# A minibinder against the antitoxin SocA-like Panacea domain-containing protein

The binder covered a stretch of helices and loops on the antitoxin SocA-like Panacea domain-containing protein from Eubacteriales. This surface combined exposed hydrophobic side chains, a tyrosine-rich loop and many charged residues.

Target sequence: MEAKTFAAFLVDSLGQIKGKKAFQKFVYLAKAHGISINHAYKMHYYGPYSETLAEEFDDIYREDVVDLKKQNDYIYVKGSKTKEALTQGQEEIKDHQAPLELLLQRFGHMTPRELEIYSTTHFVWRIQLIFKRPTDRNTIIEETKKAKFPKFNIHEIERAYDDLVEWGLINSK

Starting binder: KKFDFDNYENNEEYFDDDLTPEEKKSAFKNFLEMRKKYLAYYKEAARKGLATPEELEEMREVLSNSPGYDEDVDLKV

Co-folded model of the target and the binder:
């Protein structure tokens, strides 16, 4: 799926994207649901990030697919080309309808802070898996706490881990 | 801009904007510890044959994407 299509989908479905960093977290969580957004998504031990995606979001803004909310410089809403972008990407949206609906149900109401907690917790699990390190509940929670110390308390991370397991996004083994 | 291993204040673009100076300093220390840890995991897996070529490539992608990574310095035997 093109990042432009996904950005248009988010502003149409949610009304807004609360910053460029929140968009990156939505792209990461979409990938966790099996929705491939067309970029090299960089994985590193401190968290997921894509410089290419940040640049592409600036292009999406310049193409009027999203627009800045009035008297604001970080909240993005529908632009004059949102509908055109949705029409151009309608087959990709249709092909991913089920996982897109789950993404919105699970994460669409979340604040940027909540999106970061959930995406970081999932990412720590993925990094432990890649490096052949332990992936038990206590290890993932402790590693996530260390990665973002002292920003998140342990109870926030525990809730995120348990939700991610319940939703099948993390395999608890 | 080069990543500064000695002074966290020179790396603002790599940290969350909503952190206090104390939180940034702590996050920077944790980043350096995690960096060292995951480099060591990769080197052990490669040396002991504990991972396939495909698995080692995935590890290298993660390492190479981190701030301040330099293959000639970080992976030098």
């Amino acid at each position: 799926m093109e990042a432009k299509t996904f950005a248009a989908f988010l502003v149409d479905s949610l009304g807004q994207i609360k910053g460029k960093k929140a968009f990156q977290k939505f792209v990461y969580l979409a990938k966790a649901h099996g929705i491939s957004i067309n970029h090299a998504y960089k994985m590193h031990y401190y968290g997921p990030y894509s410089e290419t995606l940040a640049e592409e979001f600036d292009d999406i803004y310049r193409e009027d697919v999203v627009d800045l909310k009035k008297q604001n410089d970080y909240i993005y809403v529908k632009g004059s080309k949102t509908k055109e972008a949705l029409t151009q990407g309608q087959e990709e949206i249709k092909d991913h309808q089920a996982p897109l609906e789950l993404l919105l149900q699970r994460f669409g109401h979340m604040t940027p802070r909540e999106l970061e907690i959930y995406s970081t917790t999932h990412f720590v699990w993925r990094i432990q898996l890649i490096f052949k390190r332990p992936t038990d509940r206590n290890t993932i929670i402790e590693e996530t706490k260390k990665a973002k110390f002292p920003k998140f308390n342990i109870h926030e991370i525990e809730r995120a881990y348990d939700d991610l397991v319940e939703w099948g996004l993390i395999n608890s083994k | 801009k080069k990543f500064d291993f000695d002074n966290y204040e020179n790396n603002e673009e790599y940290f969350d904007d909503d952190l206090t100076p104390e939180e940034k300093k702590s996050a920077f220390k944790n980043f350096l510890e995690m960096r060292k840890k995951y480099l060591a995991y990769y080197k052990e897996a490669a040396r002991k044959g504990l991972a396939t070529p495909e698995e080692l490539e995935e590890m290298r992608e993660v390492l190479s994407n981190s701030p301040g990574y330099d293959e000639d310095v970080d992976l030098k035997v």

Every structure and binding outcome described here was computed, not measured. Each variant was made from, and compared with, the best design so far, called the reference. Mutated positions always belong to the binder.

## Helix 3 and the acidic loop

With L to M at position 63, the binder's affinity was predicted to hold about steady. Both side chains rested against target F131 from helix 3, suggesting that either supplied enough hydrophobic surface. The starting design remained the reference.

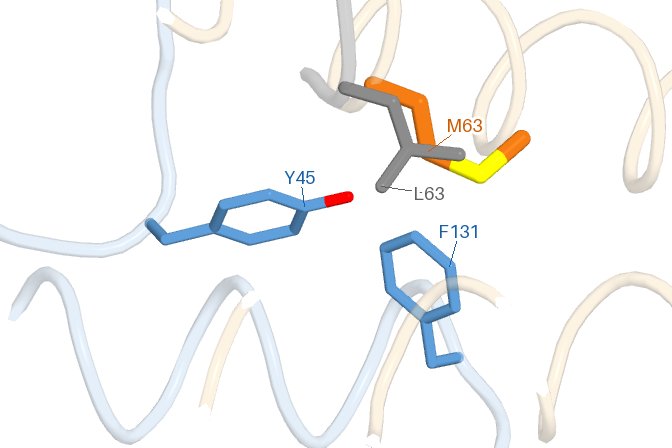
L to M at position 63, with the old side chain gray, the new one orange, and target Y45 and F131 blue. In every panel, a dashed line is a polar contact in that particular model; the text counts only contacts that most of the models share.

In silico, affinity declined with E to D at position 55. This helix 3 glutamate had formed a salt bridge with target K132, whereas the shorter aspartate paired with target R126 and lay against I130. Binder Y38 also lost its hydrogen bond to target Q128. Reach apparently mattered as well as charge.

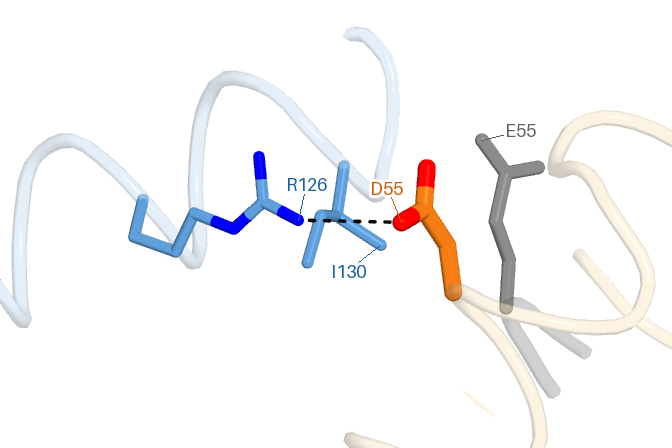
E to D at position 55, with target R126 and I130.

The modelled interaction weakened greatly with D to E at position 17 and L to A at position 63. The loop aspartate's salt bridge to target K21 dwindled to a glancing contact, and alanine fell short of target F131. Either loss could have been responsible.

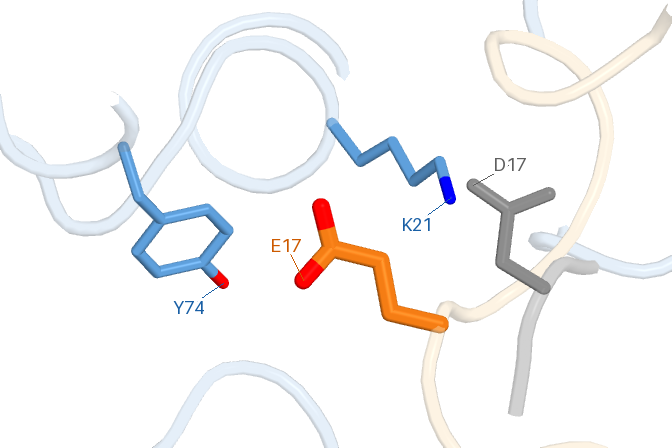
D to E at position 17, near target K21 and Y74.

With P to V at position 67, predicted affinity stayed about level. Proline in helix 3 had grazed target H44, and valine only brushed target K42, M43 and H44, so neither seemed to contribute much packing.

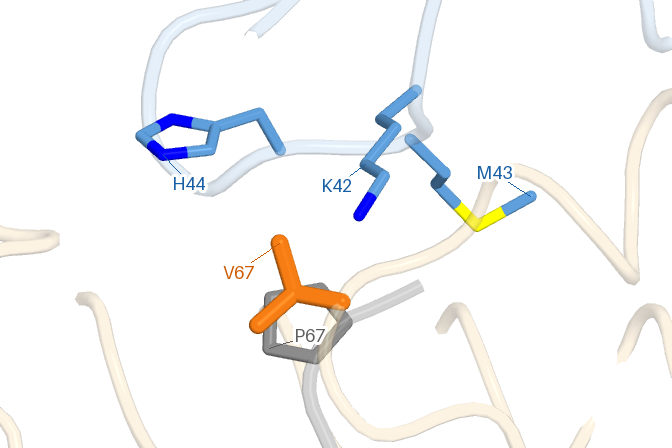
P to V at position 67, beside target K42, M43 and H44.

## Helix 2 and its neighbours

Computed affinity for F to M at position 31 was on par with the reference. This helix 2 side chain moved from target Y45 to Y46, apparently trading one aromatic partner for a comparable one.

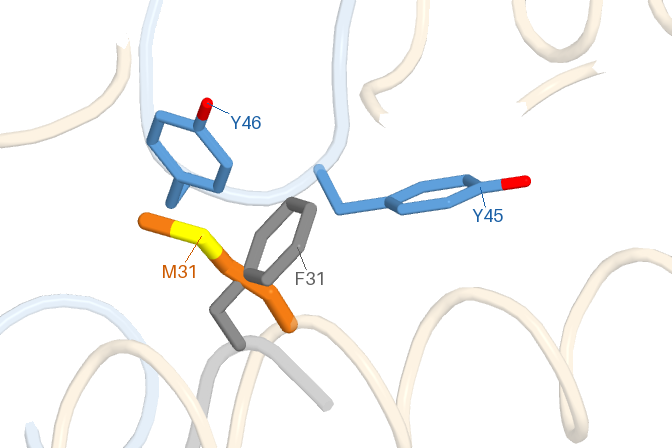
F to M at position 31, with target Y45 and Y46.

The predicted interaction lost much of its strength with D to L at position 18 and Y to H at position 41. Binder D18 had lightly touched target K151, while binder Y41 had lain against target F131 and R133. The variant could not be placed reliably, leaving no new contacts to interpret.

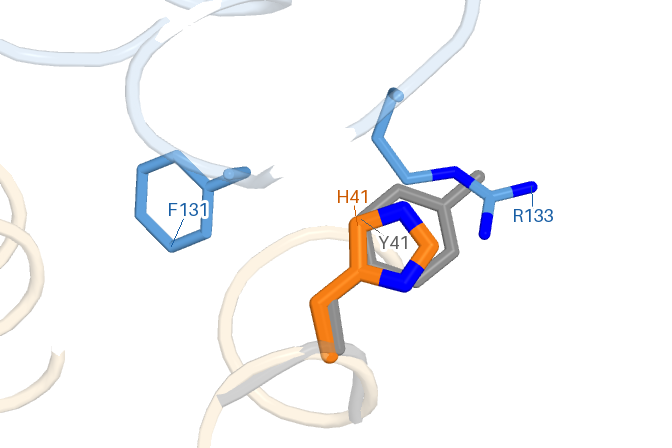
Y to H at position 41, overlaid on the reference pose with target F131 and R133.

With F to M at position 15 and E to W at position 55, affinity was predicted to fall sharply. Position 15 remained a marginal loop contact. Tryptophan gave up the salt bridge to target K132, instead covering I130 and F131 and hydrogen bonding to the I130 backbone. The binder shifted, and its N30 and Y38 lost hydrogen bonds, perhaps to accommodate the bulk.

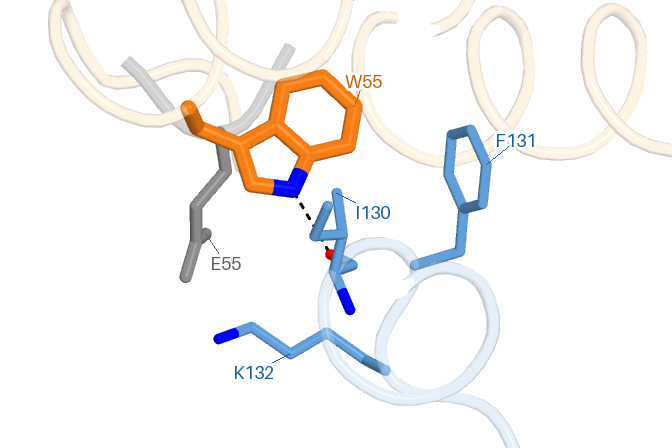
E to W at position 55, with target I130, F131 and K132.

In silico, affinity declined steeply with R to M at position 35 and Y to E at position 42. Methionine met target M43, where arginine had lacked a stable partner, and position 42 still only skimmed target F131. The pose shifted and binder N30 lost its hydrogen bond to the target K146 backbone, possibly outweighing the added packing.

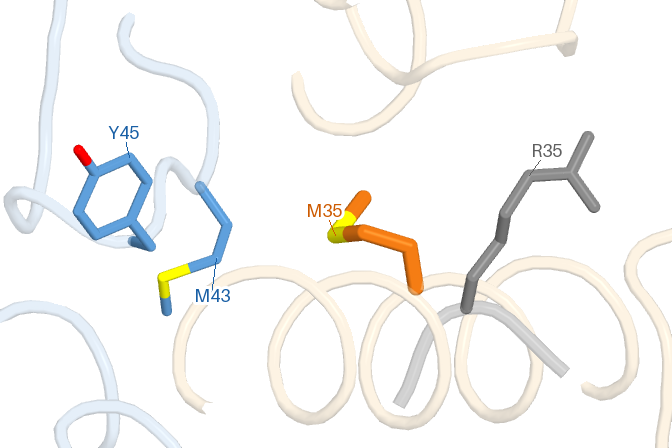
R to M at position 35, near target M43 and Y45.

The modelled interaction lost strength with E to K at position 23 and M to F at position 59. Previously unengaged, position 23 reached target P150. Phenylalanine kept target F131 but exchanged I130 and K132 for F123 and I127. The binder moved and its Y38 lost target Q128 and F131, a plausible cost.

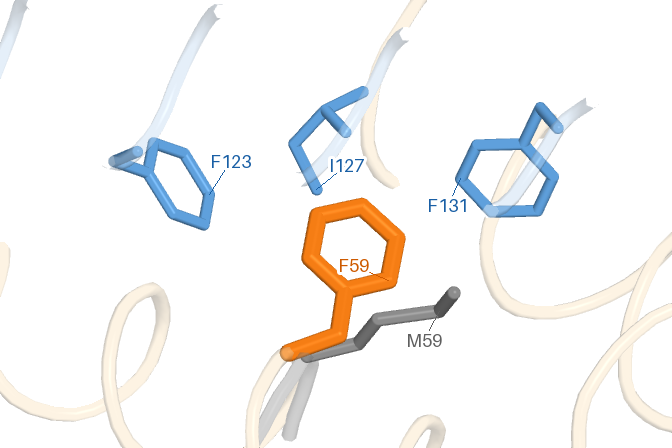
M to F at position 59, with target F123, I127 and F131.

With F to K at position 31 and E to I at position 55, predicted affinity dropped heavily. Lysine found no replacement for the ring's contact with target Y45, and isoleucine lay on target I130, unable to pair with K132. The binder adopted a different pose, and neither mutation could be singled out.

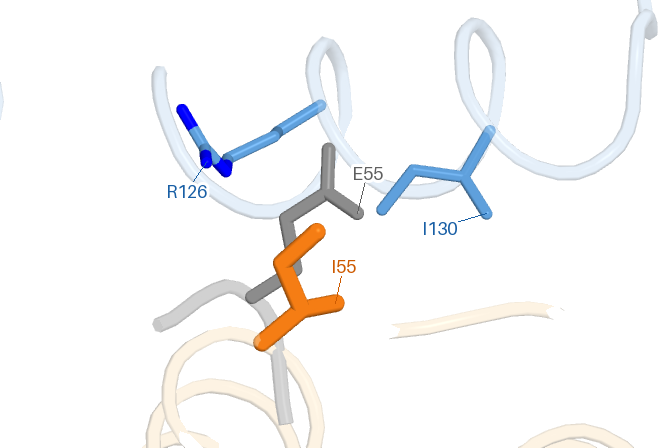
E to I at position 55, with target R126 and I130.

Computed affinity for F to L at position 31 roughly matched the reference. Like methionine, leucine settled against target Y46 instead of Y45, suggesting that a hydrophobic side chain sufficed here without a ring.

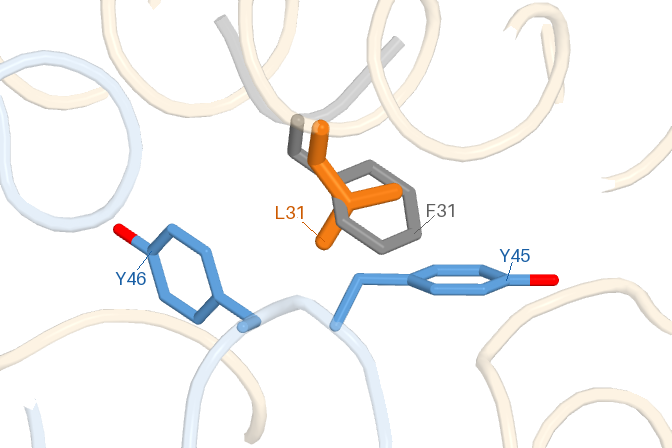
F to L at position 31, beside target Y45 and Y46.

## The acidic loop beside target K151

The predicted interaction gained strength with L to D at position 19 and S to T at position 64. Leucine had made no lasting contact, but aspartate formed a salt bridge with target K151, despite the like charge of target E116 nearby. Position 64 stayed unengaged, while binder helix 1 gained contacts with target K21, Y49 and E51. The salt bridge was a plausible contributor, though not isolated. Both mutations entered the reference.

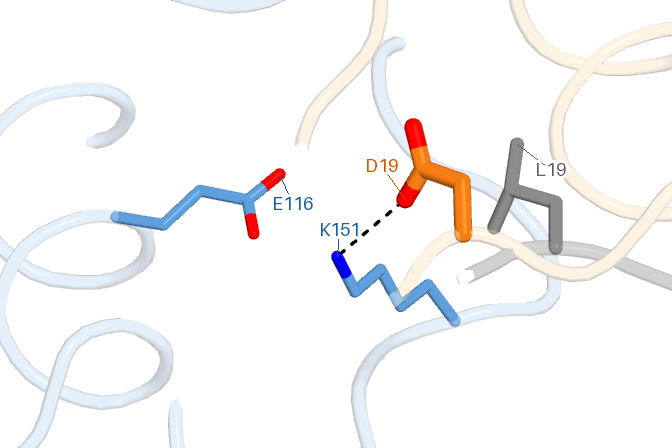
L to D at position 19, with target E116 and K151.

With D to A at position 18 and L to F at position 50, affinity was predicted to fall far below the new reference. There, binder D18 also paired with target K151, whereas alanine merely grazed target Y46. Binder D16 lost its salt bridge to target K25 too. Position 50 went from brushing target K132 to packing against F131 and K132, which apparently could not compensate.

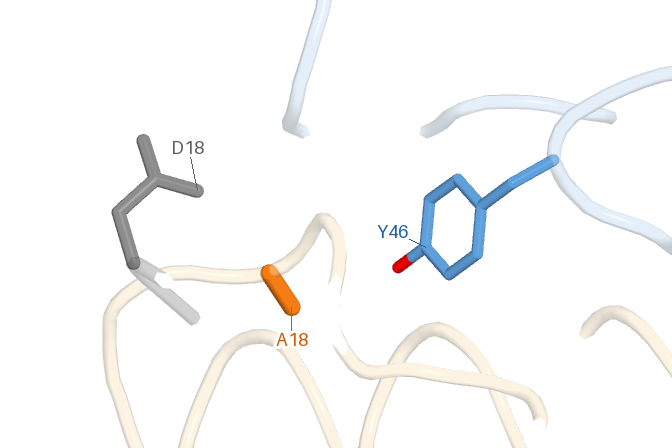
D to A at position 18, near target Y46.

## The helices against the target's aromatic patches

In silico, affinity improved with P to F at position 67. Proline had rested on target H44, while phenylalanine reached target I127, and neighbouring binder S66 gained contact with target F123. The ring probably covered hydrophobic surface that valine had not reached. This variant became the reference.

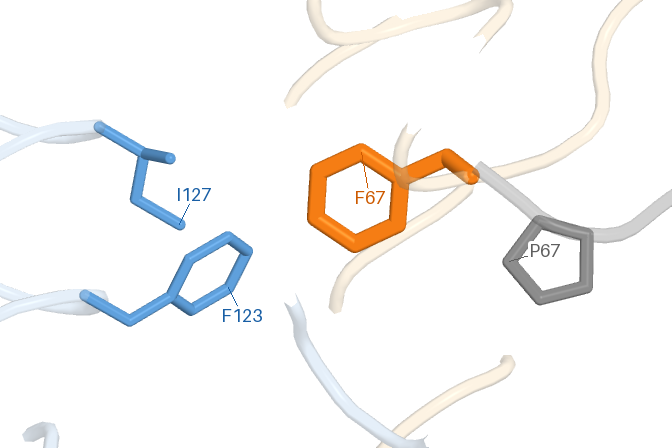
P to F at position 67, with target F123 and I127.

The modelled interaction strengthened with Y to W at position 14 and S to Y at position 26. In helix 1, tryptophan kept target Y49 and added P48, giving up a hydrogen bond to target E51. In helix 2, tyrosine replaced a hydrogen bond to the target F149 backbone with packing against F149 and P150. Aromatic rings fit well against prolines, which may have helped at either site. Both mutations were carried forward.

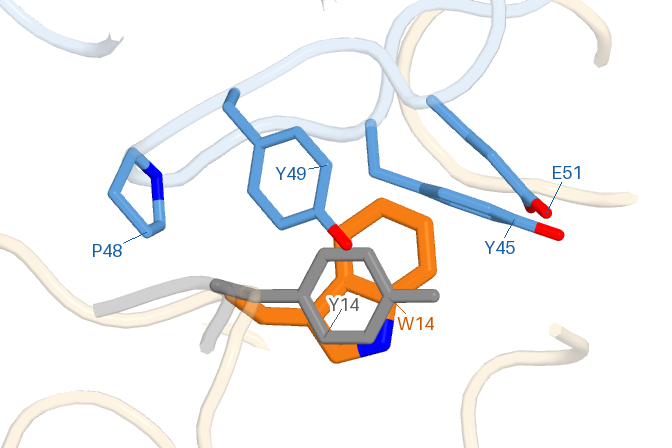
Y to W at position 14, with target P48, Y49 and E51.

With F to Q at position 5 and L to M at position 63, predicted affinity fell. Position 5 had no stable target contact either way, and position 63 stayed on target F131, so direct contacts did not explain the result. Elsewhere, binder W14 lost target Y49 and binder F67 lost target F123. Methionine's earlier neutrality hinted at an indirect effect of position 5, although the reference had since changed.

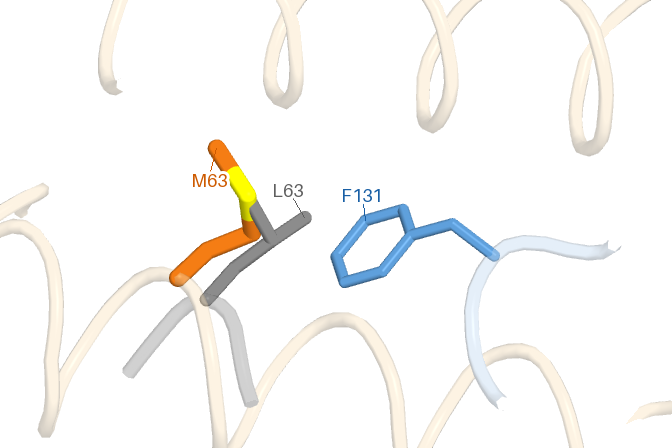
L to M at position 63, against target F131.

Computed affinity was about level with the reference for E to D at position 13 and K to R at position 37. Aspartate lost contact with target Y49 but kept the backbone hydrogen bond to target K21. Arginine preserved the salt bridge to target E143, still near the like-charged target K146. Keeping those polar links seemed sufficient, and the reference stood.

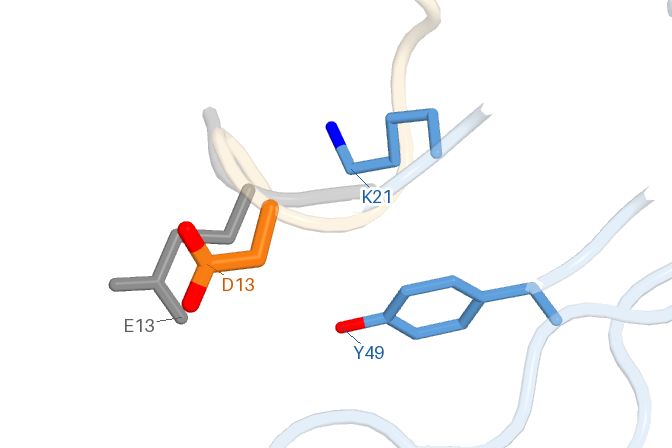
E to D at position 13, with target K21 and Y49.

The predicted interaction weakened with M to N at position 34 and F to L at position 67. Methionine had lain against target I127, while the polar asparagine only skimmed target E143. Leucine brushed target M43 and I127, where phenylalanine had covered F123 and I127. Both mutations thinned the packing on one hydrophobic patch, so either might have contributed.

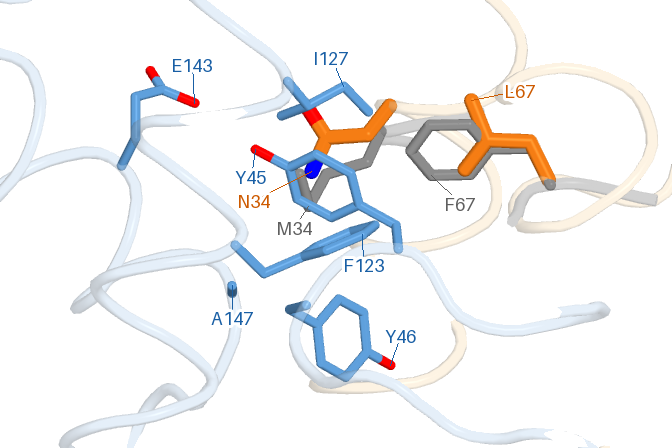
F to L at position 67 and M to N at position 34, with target F123, I127 and E143.

## What the target wants from a binder

The best design overall carried W14, D19, Y26, T64 and F67. It was predicted to bind far better than the starting design, with a confidently modelled interface.

Final binder: KKFDFDNYENNEEWFDDDDTPEEKKYAFKNFLEMRKKYLAYYKEAARKGLATPEELEEMREVLTNSFGYDEDVDLKV

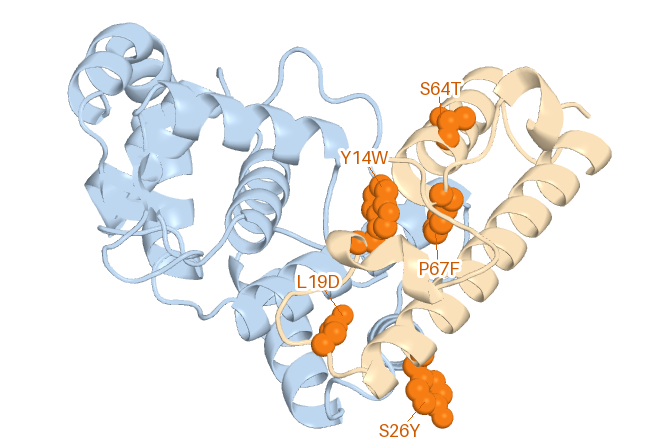
The final complex, with the target pale blue, the binder pale orange and the mutated side chains as orange spheres.

The predictions favored hydrophobic cover over target F123, I127, I130 and F131, supplied by binder M34, Y38, M59, V62, L63 and F67. Phenylalanine at 67 was the only improvement isolated by a single mutation. In the starting design, position 63 tolerated methionine, and position 31 accepted methionine or leucine. Aromatics at binder positions 14 and 26, beside target P48 and P150, were favored as a pair.

Around this core, the models favored aspartates at binder positions 16 to 19, facing target K21, K25, K148 and K151. They also retained glutamate at 55 for target K132, a positive side chain at 37 for target E143, and hydrogen bonds from binder N30 and Y38.

The predictions argued against shortening binder E55 and, less certainly because the mutations came in pairs, against removing charge at 18 or 55, shrinking 34, 41, 63 or 67, or enlarging 59. Added packing was disfavored when it came with a shifted pose and lost hydrogen bonds.